The starting design is a 121-residue nanobody that lies against the transcriptional regulator WhiB of Actinomycetota, using both its CDR loops and its framework. All structures and binding effects described here are computed estimates that await experimental confirmation.

Target sequence: MDDWRDHAACRHEDPDLFFPIGTTGPTLVQTEQAKAVCRRCSVQEQCLRWAVDTGQFIGIWGGTSENERRALRRRAG

Starting nanobody: QVQLVESGGGLVQAGGSLRLSCTASGYSVSLYVMAWYRQAPGKERELVAAIARSGRIGYADSVKGRFTISRDNTKNTVSLQMDSLKPEDTAVYYCNANAGHGRDYWGLQFWGQGTQVTVSS

Backbone model:
């Protein structure tokens, strides 16, 4: 049975890429690299919806950071 | 199933120290991104510190230089050493584990029940 997760581009990348930790310059570069992978991912929208709906905290999901998803939840509420 | 148990919270005077521990049962902590979050009354839960599966560590700006996260794979424990505590550090501290983008465990996360830290002036 097909699952949108089977098509995620991030599965072919270094897993740590999607968990930038900290606020330094290299971490900002890492964040943008992870988001670039998500922007070319065919299931980006499904991943983002899933992450917002399930309340994912840490990590880059669907091209979004934790703070961006927190802001999305505030606007929706 | 992973269960996370926090310990080490308590009441301490400003300038003091506490060491929080988070012990996992089930799977090894090395398979997860491990993090400490905290939530003060009336505030949103916020990231304090995290350690990636690779061992890379990061901290919130408000705690840098005062808090130290560590992981002990042999005891299956993640710890948070909190030094130079301030009243604004008062919160319930939660341990979090996130499985990442793996097919079988996609984004599966677990929370502990929390441990109270109270810093009095």

Numbering is sequential along each chain, not by an antibody scheme, and residues are the binder's unless assigned to the target. In CDR3, H101 and W106 rest on a largely aromatic surface that includes target W4, F18, F19, W50 and W61, while R103 pairs with target D6. CDR2 lies beside target D16 and I21. Framework residues Y37, R45 and W111 surround target F57, and E44 forms salt bridges with target R70 and R74. Each round is compared with the baseline, the best design so far.

The first round assesses S54R in CDR2 with G100Y in CDR3; the binder is predicted to underperform the baseline. R54 trades a hydrogen bond to target D16 for a salt bridge with target D14. Y100 covers target C10, P15, F19 and W61, while H101 loses its packing against target C10, F18 and F19. The tyrosine may displace its neighbour, although neither substitution is tested alone.

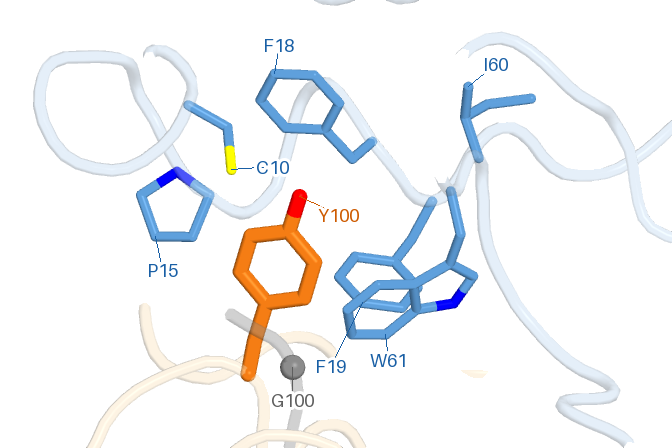
G100Y, with the old side chain in gray, the new one in orange, and target C10, P15, F18, F19, I60 and W61 in blue. Only one of the repeated predictions is pictured each time, with dashes for its possible hydrogen bonds; the discussion ignores those that don't recur across predictions.

With Y59I in place in CDR2, predicted binding is about the same as for the baseline. The tyrosine only grazes target I21 and G22, and the isoleucine only target I21, so the position appears peripheral. Y59 stays.

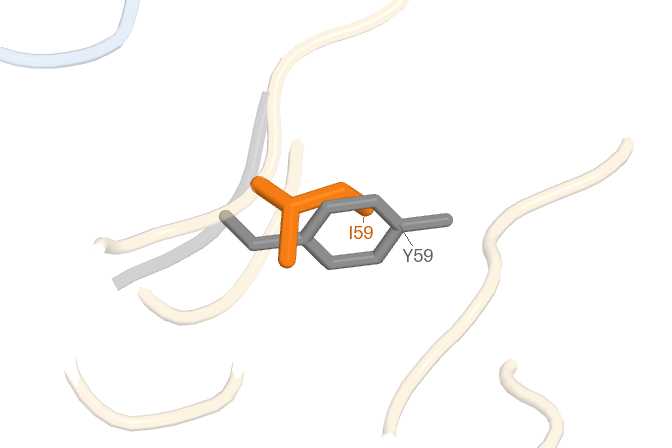
Y59I, with no target residue near enough to be drawn.

Swapping in R103K in CDR3 leaves a design expected to bind just like the baseline. Lysine preserves the packing and salt bridge with target D6 and also touches target R11. Either positive side chain seems to serve, and R103 is retained.

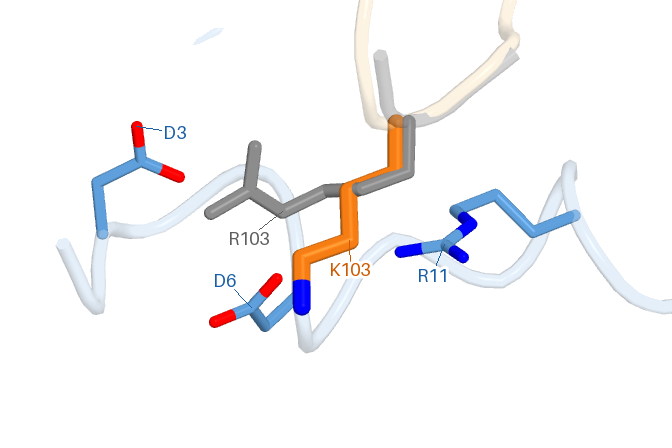
R103K beside target D3, D6 and R11.

Assessed next, N98L in CDR3 is computed to underperform the baseline. Asparagine hydrogen-bonds to target Q56 and rests on target I58; leucine gives up that bond and spreads across target F19, I58 and W61. Despite new contacts elsewhere, hydrogen bonds from Y37 to target E66 and from H101 to the backbone of target I60 disappear, suggesting that leucine shifts the surrounding interface.

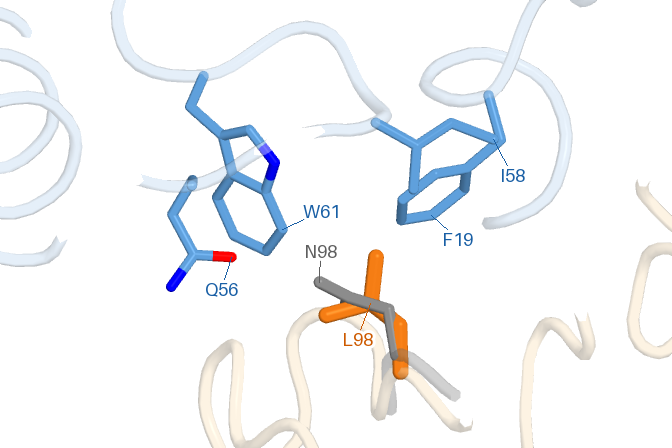
N98L among target F19, Q56, I58 and W61.

With N98T in place, predicted binding is stronger than for the baseline. Threonine also forgoes the bond to target Q56 but stays against target I58, and Q109 now leans on target Q56. A compact side chain may fit here without disturbing its neighbours. N98T is carried forward.

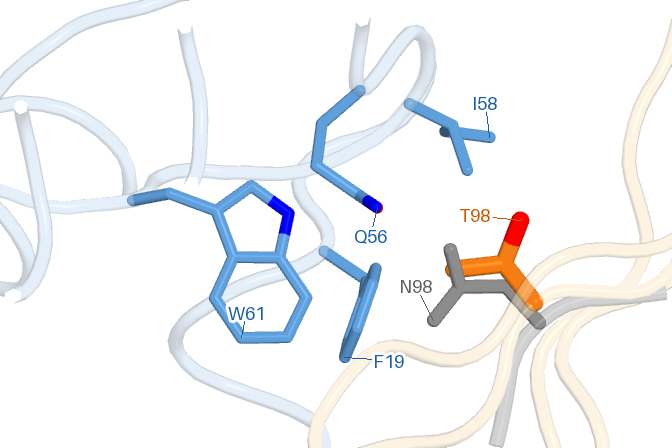
N98T among target F19, Q56, I58 and W61.

Swapping in N96R in CDR3 gives a far weaker predicted binder. Asparagine scarcely reaches target I58, whereas arginine lies against target F57. R45 loses its own contact with that ring, and Q109 its hydrogen bond to the backbone of target G55. The long side chain probably competes for a surface the framework already covers.

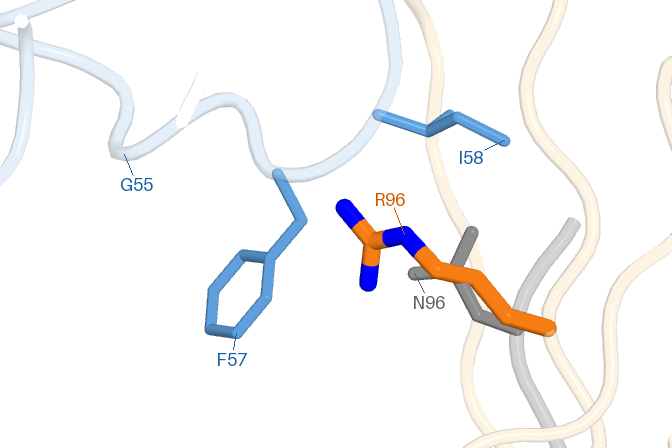
N96R near target G55, F57 and I58.

When G107S in CDR3 is assessed, the modelled binder underperforms the baseline. The glycine backbone's hydrogen bond to target Q56 gives way to a serine contact with target W50. R103 and Q109 also lose packing against target D6 and Q56, respectively. The loop may depend on glycine's small size or backbone freedom.

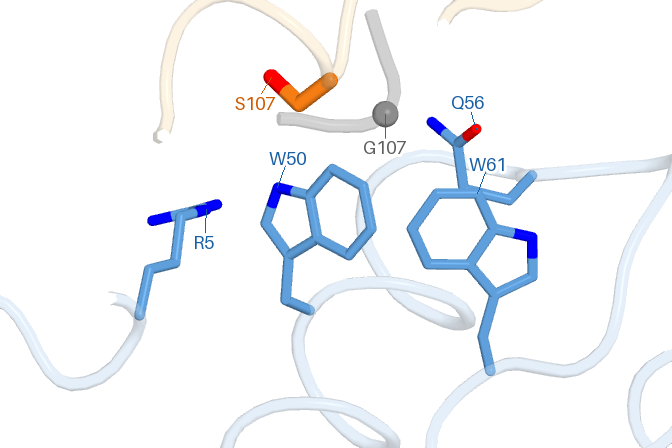
G107S with target R5, W50, Q56 and W61.

With T98I in place, computed binding is weaker than for the baseline. Both side chains touch target I58, but Q109 loses its contacts with target G55 and Q56, while S54 gains a backbone hydrogen bond to target D16. Since both residues are β-branched, the likely cause is added bulk or the missing hydroxyl.

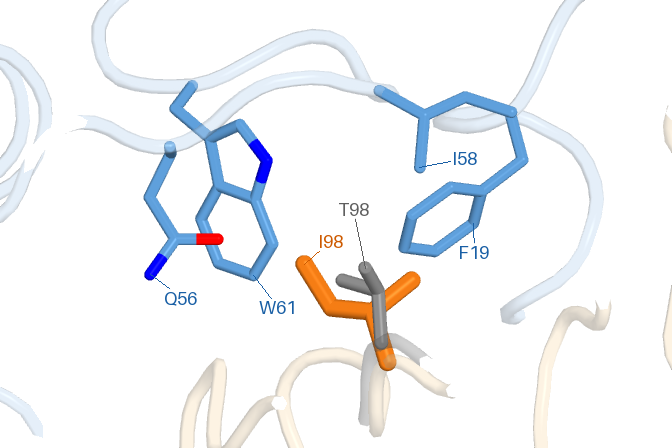
T98I among target F19, Q56, I58 and W61.

Swapping in A52L in CDR2 yields a stronger predicted binder. Alanine only brushes target D16, whereas leucine settles against target D16 and F19, and framework L47 gains contact with target I21. Leucine plausibly fills spare room beside the aromatic ring, burying nonpolar surface. A52L joins N98T in the baseline.

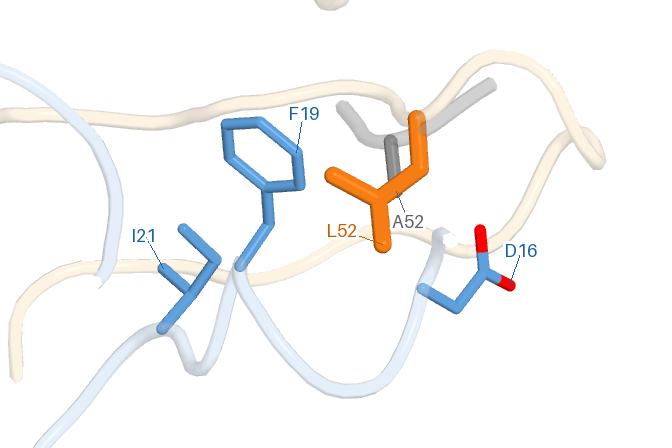
A52L beside target D16, F19 and I21.

The next round assesses H101I in CDR3, and the binder is expected to underperform the baseline. Isoleucine keeps target C10, F18 and W61 but loses target F19. The salt bridge from R103 to target D6 also goes, as does the contact of W106 with target R11. A flat ring appears to suit this aromatic site better than a branched chain.

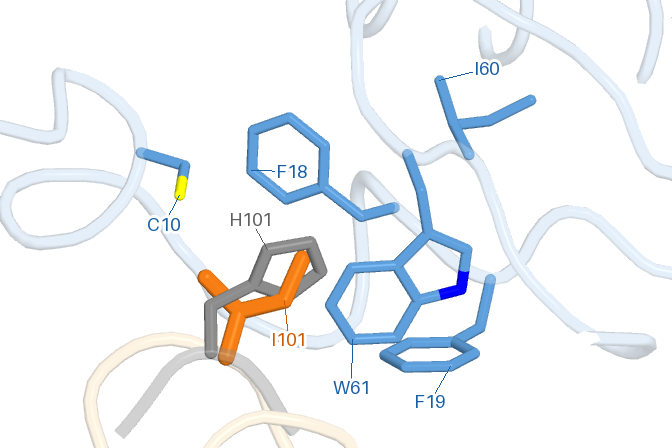
H101I with target C10, F18, F19, I60 and W61.

With L52I and T98F in place together, predicted binding is far weaker than for the baseline. L52 had rested on target D16 and F19, and T98 on target I58, but the variant cannot be placed reliably, so no new contacts explain the result. Crowding at position 98 would agree with earlier rounds, although L52I may contribute.

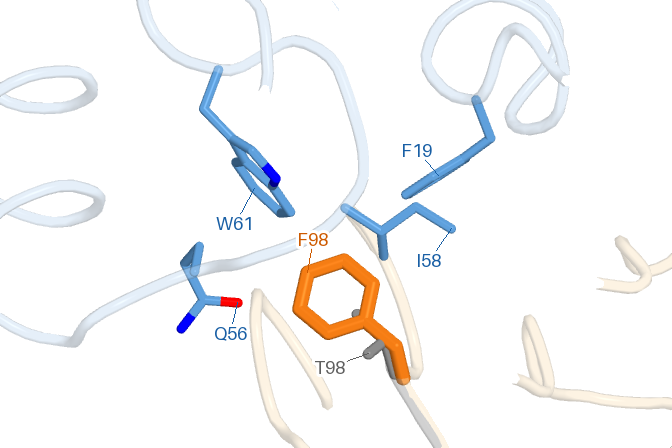
T98F with target F19, Q56, I58 and W61.

Swapping in H101D produces a binder modelled as far weaker. Aspartate leaves target C10, F18, F19 and W61 and touches only target P15, while W106 loses target R11 and W50. Burying a carboxylate among nonpolar groups is costly, which may explain why it fares worse than isoleucine.

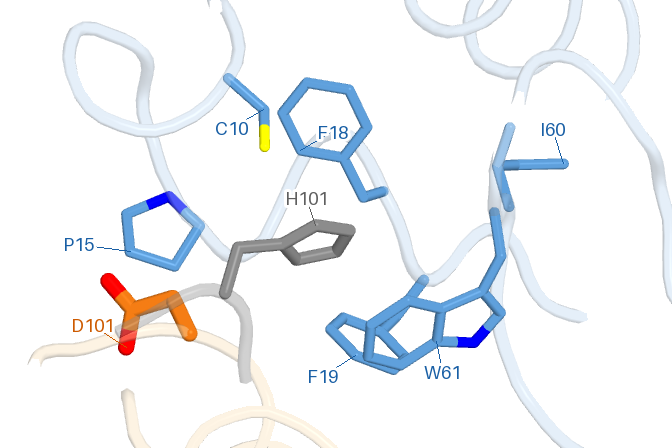
H101D with target C10, P15, F18, F19, I60 and W61.

Assessed together, Y32F in CDR1 and G102I in CDR3 give a binder predicted to outperform the baseline. Neither position touches the target consistently, before or after. Elsewhere, R103 gains contact with target R5, and Q109 exchanges packing against target Q56 for a hydrogen bond to the backbone of target F57. An effect on loop shape is possible, but direct contacts do not explain the gain, and neither substitution can be credited alone. Both are carried forward.

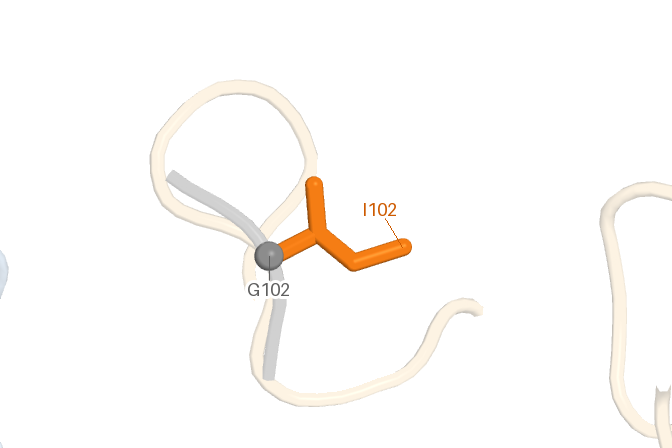
G102I, with no target residue near enough to be drawn.

With G107E in place, computed binding is far weaker than for the baseline. Glutamate forms a salt bridge with target R5, but the backbone bond to target Q56 is lost, and R103 parts from target D3 and R5. As with serine, a side chain here seems to disrupt more than it adds.

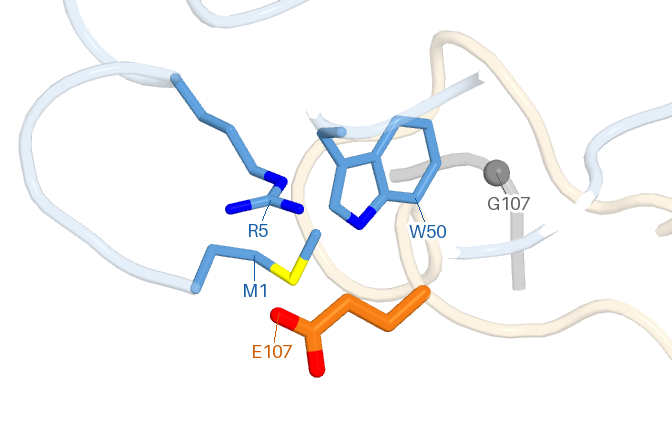
G107E, with the old binder laid onto the new pose, near target M1, R5 and W50.

Swapping in V33W in CDR1 leaves a far weaker predicted binder. Valine touches target F19; tryptophan adds target F18 and I58 and a hydrogen bond to target D16. However, Y37 loses packing against target E66, W106 leaves target C47, and Q109 loses its bond to target G55. The large ring may wedge the surfaces apart.

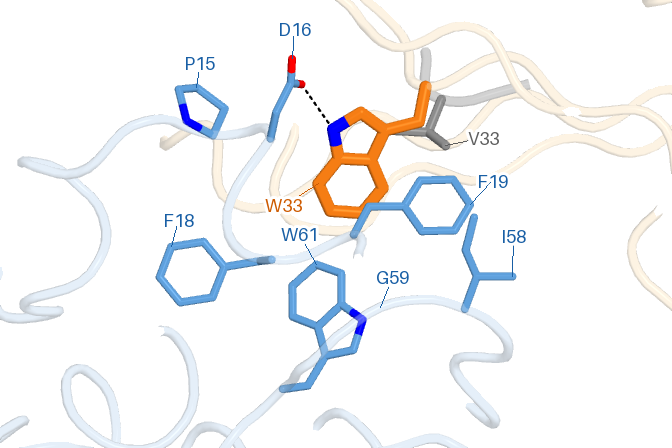
V33W amid target P15, D16, F18, F19, I58, G59 and W61.

When L52I and G58L in CDR2 are assessed together, the binder is predicted to fall far below the baseline. Position 52 keeps target D16 but exchanges target F19 for target I21. L58 presses on target I21 and G22, where glycine made only glancing contact. L47 and A50 lose target I21, and D61 its hydrogen bond to target T23. Crowding along this target loop is plausible, but the two effects cannot be separated.

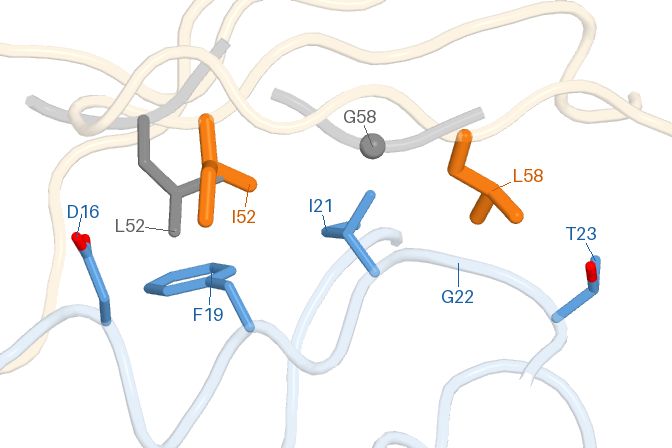
L52I and G58L beside target D16, F19, I21, G22 and T23.

With L52F and T98D in place, expected binding is far weaker than for the baseline. No dependable arrangement emerges to show what replaces the old contacts with target D16, F19 and I58. Either a bulky ring at position 52 or a charge beside target I58 could be responsible.

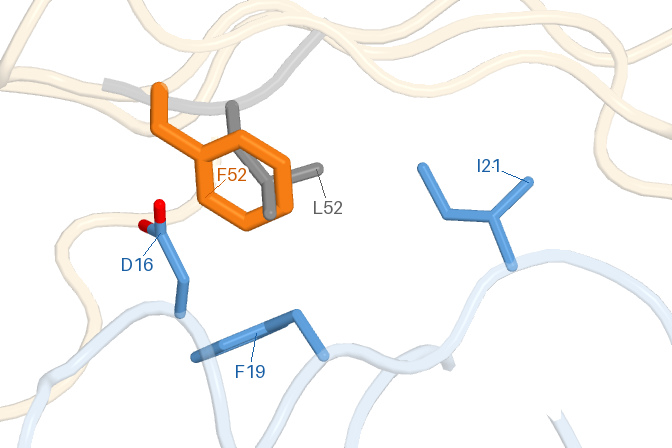
L52F with target D16, F19 and I21.

The best design overall carries Y32F, A52L, N98T and G102I. It is predicted to bind far better than the starting nanobody, and its interface is modelled with confidence.

Final nanobody: QVQLVESGGGLVQAGGSLRLSCTASGYSVSLFVMAWYRQAPGKERELVAAILRSGRIGYADSVKGRFTISRDNTKNTVSLQMDSLKPEDTAVYYCNATAGHIRDYWGLQFWGQGTQVTVSS

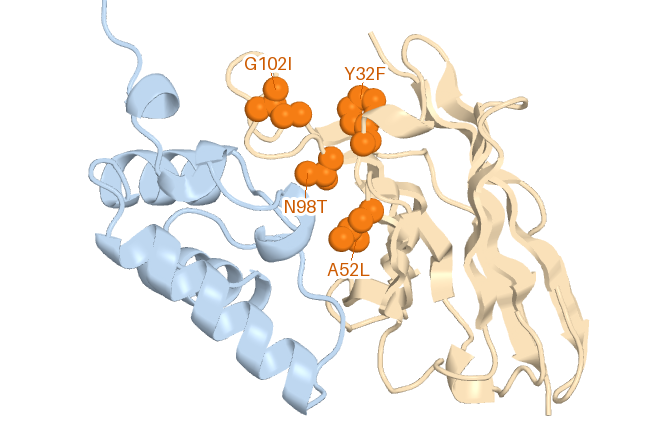
The whole final complex, with the target in pale blue, the binder in pale orange, and side chains that differ from the start as orange spheres.

The predictions favor a binder that covers WhiB's aromatic surface with rings at H101 and W106, and places a positive side chain, arginine or lysine, at position 103 beside target D6. Around target F19 and I58 they favor closely matched sizes: valine at 33, leucine at 52 and a compact threonine at 98. Glycine at 107 and Q109 supply hydrogen bonds along target G55 to F57, and F32 with I102 appears to help indirectly. The framework contacts, though never substituted, persist in the final model: Y37, R45 and W111 around target F57, and acidic E44 against target R70 and R74.

The predictions disfavor large side chains at 33, 96 and 98, either side chain tried at 107, and an aliphatic or especially an acidic residue at 101. Bulk at 58 and 100 is also suspect, though tested only in pairs. Added contact tends to help where it fills unoccupied room and leaves the neighbouring interactions intact.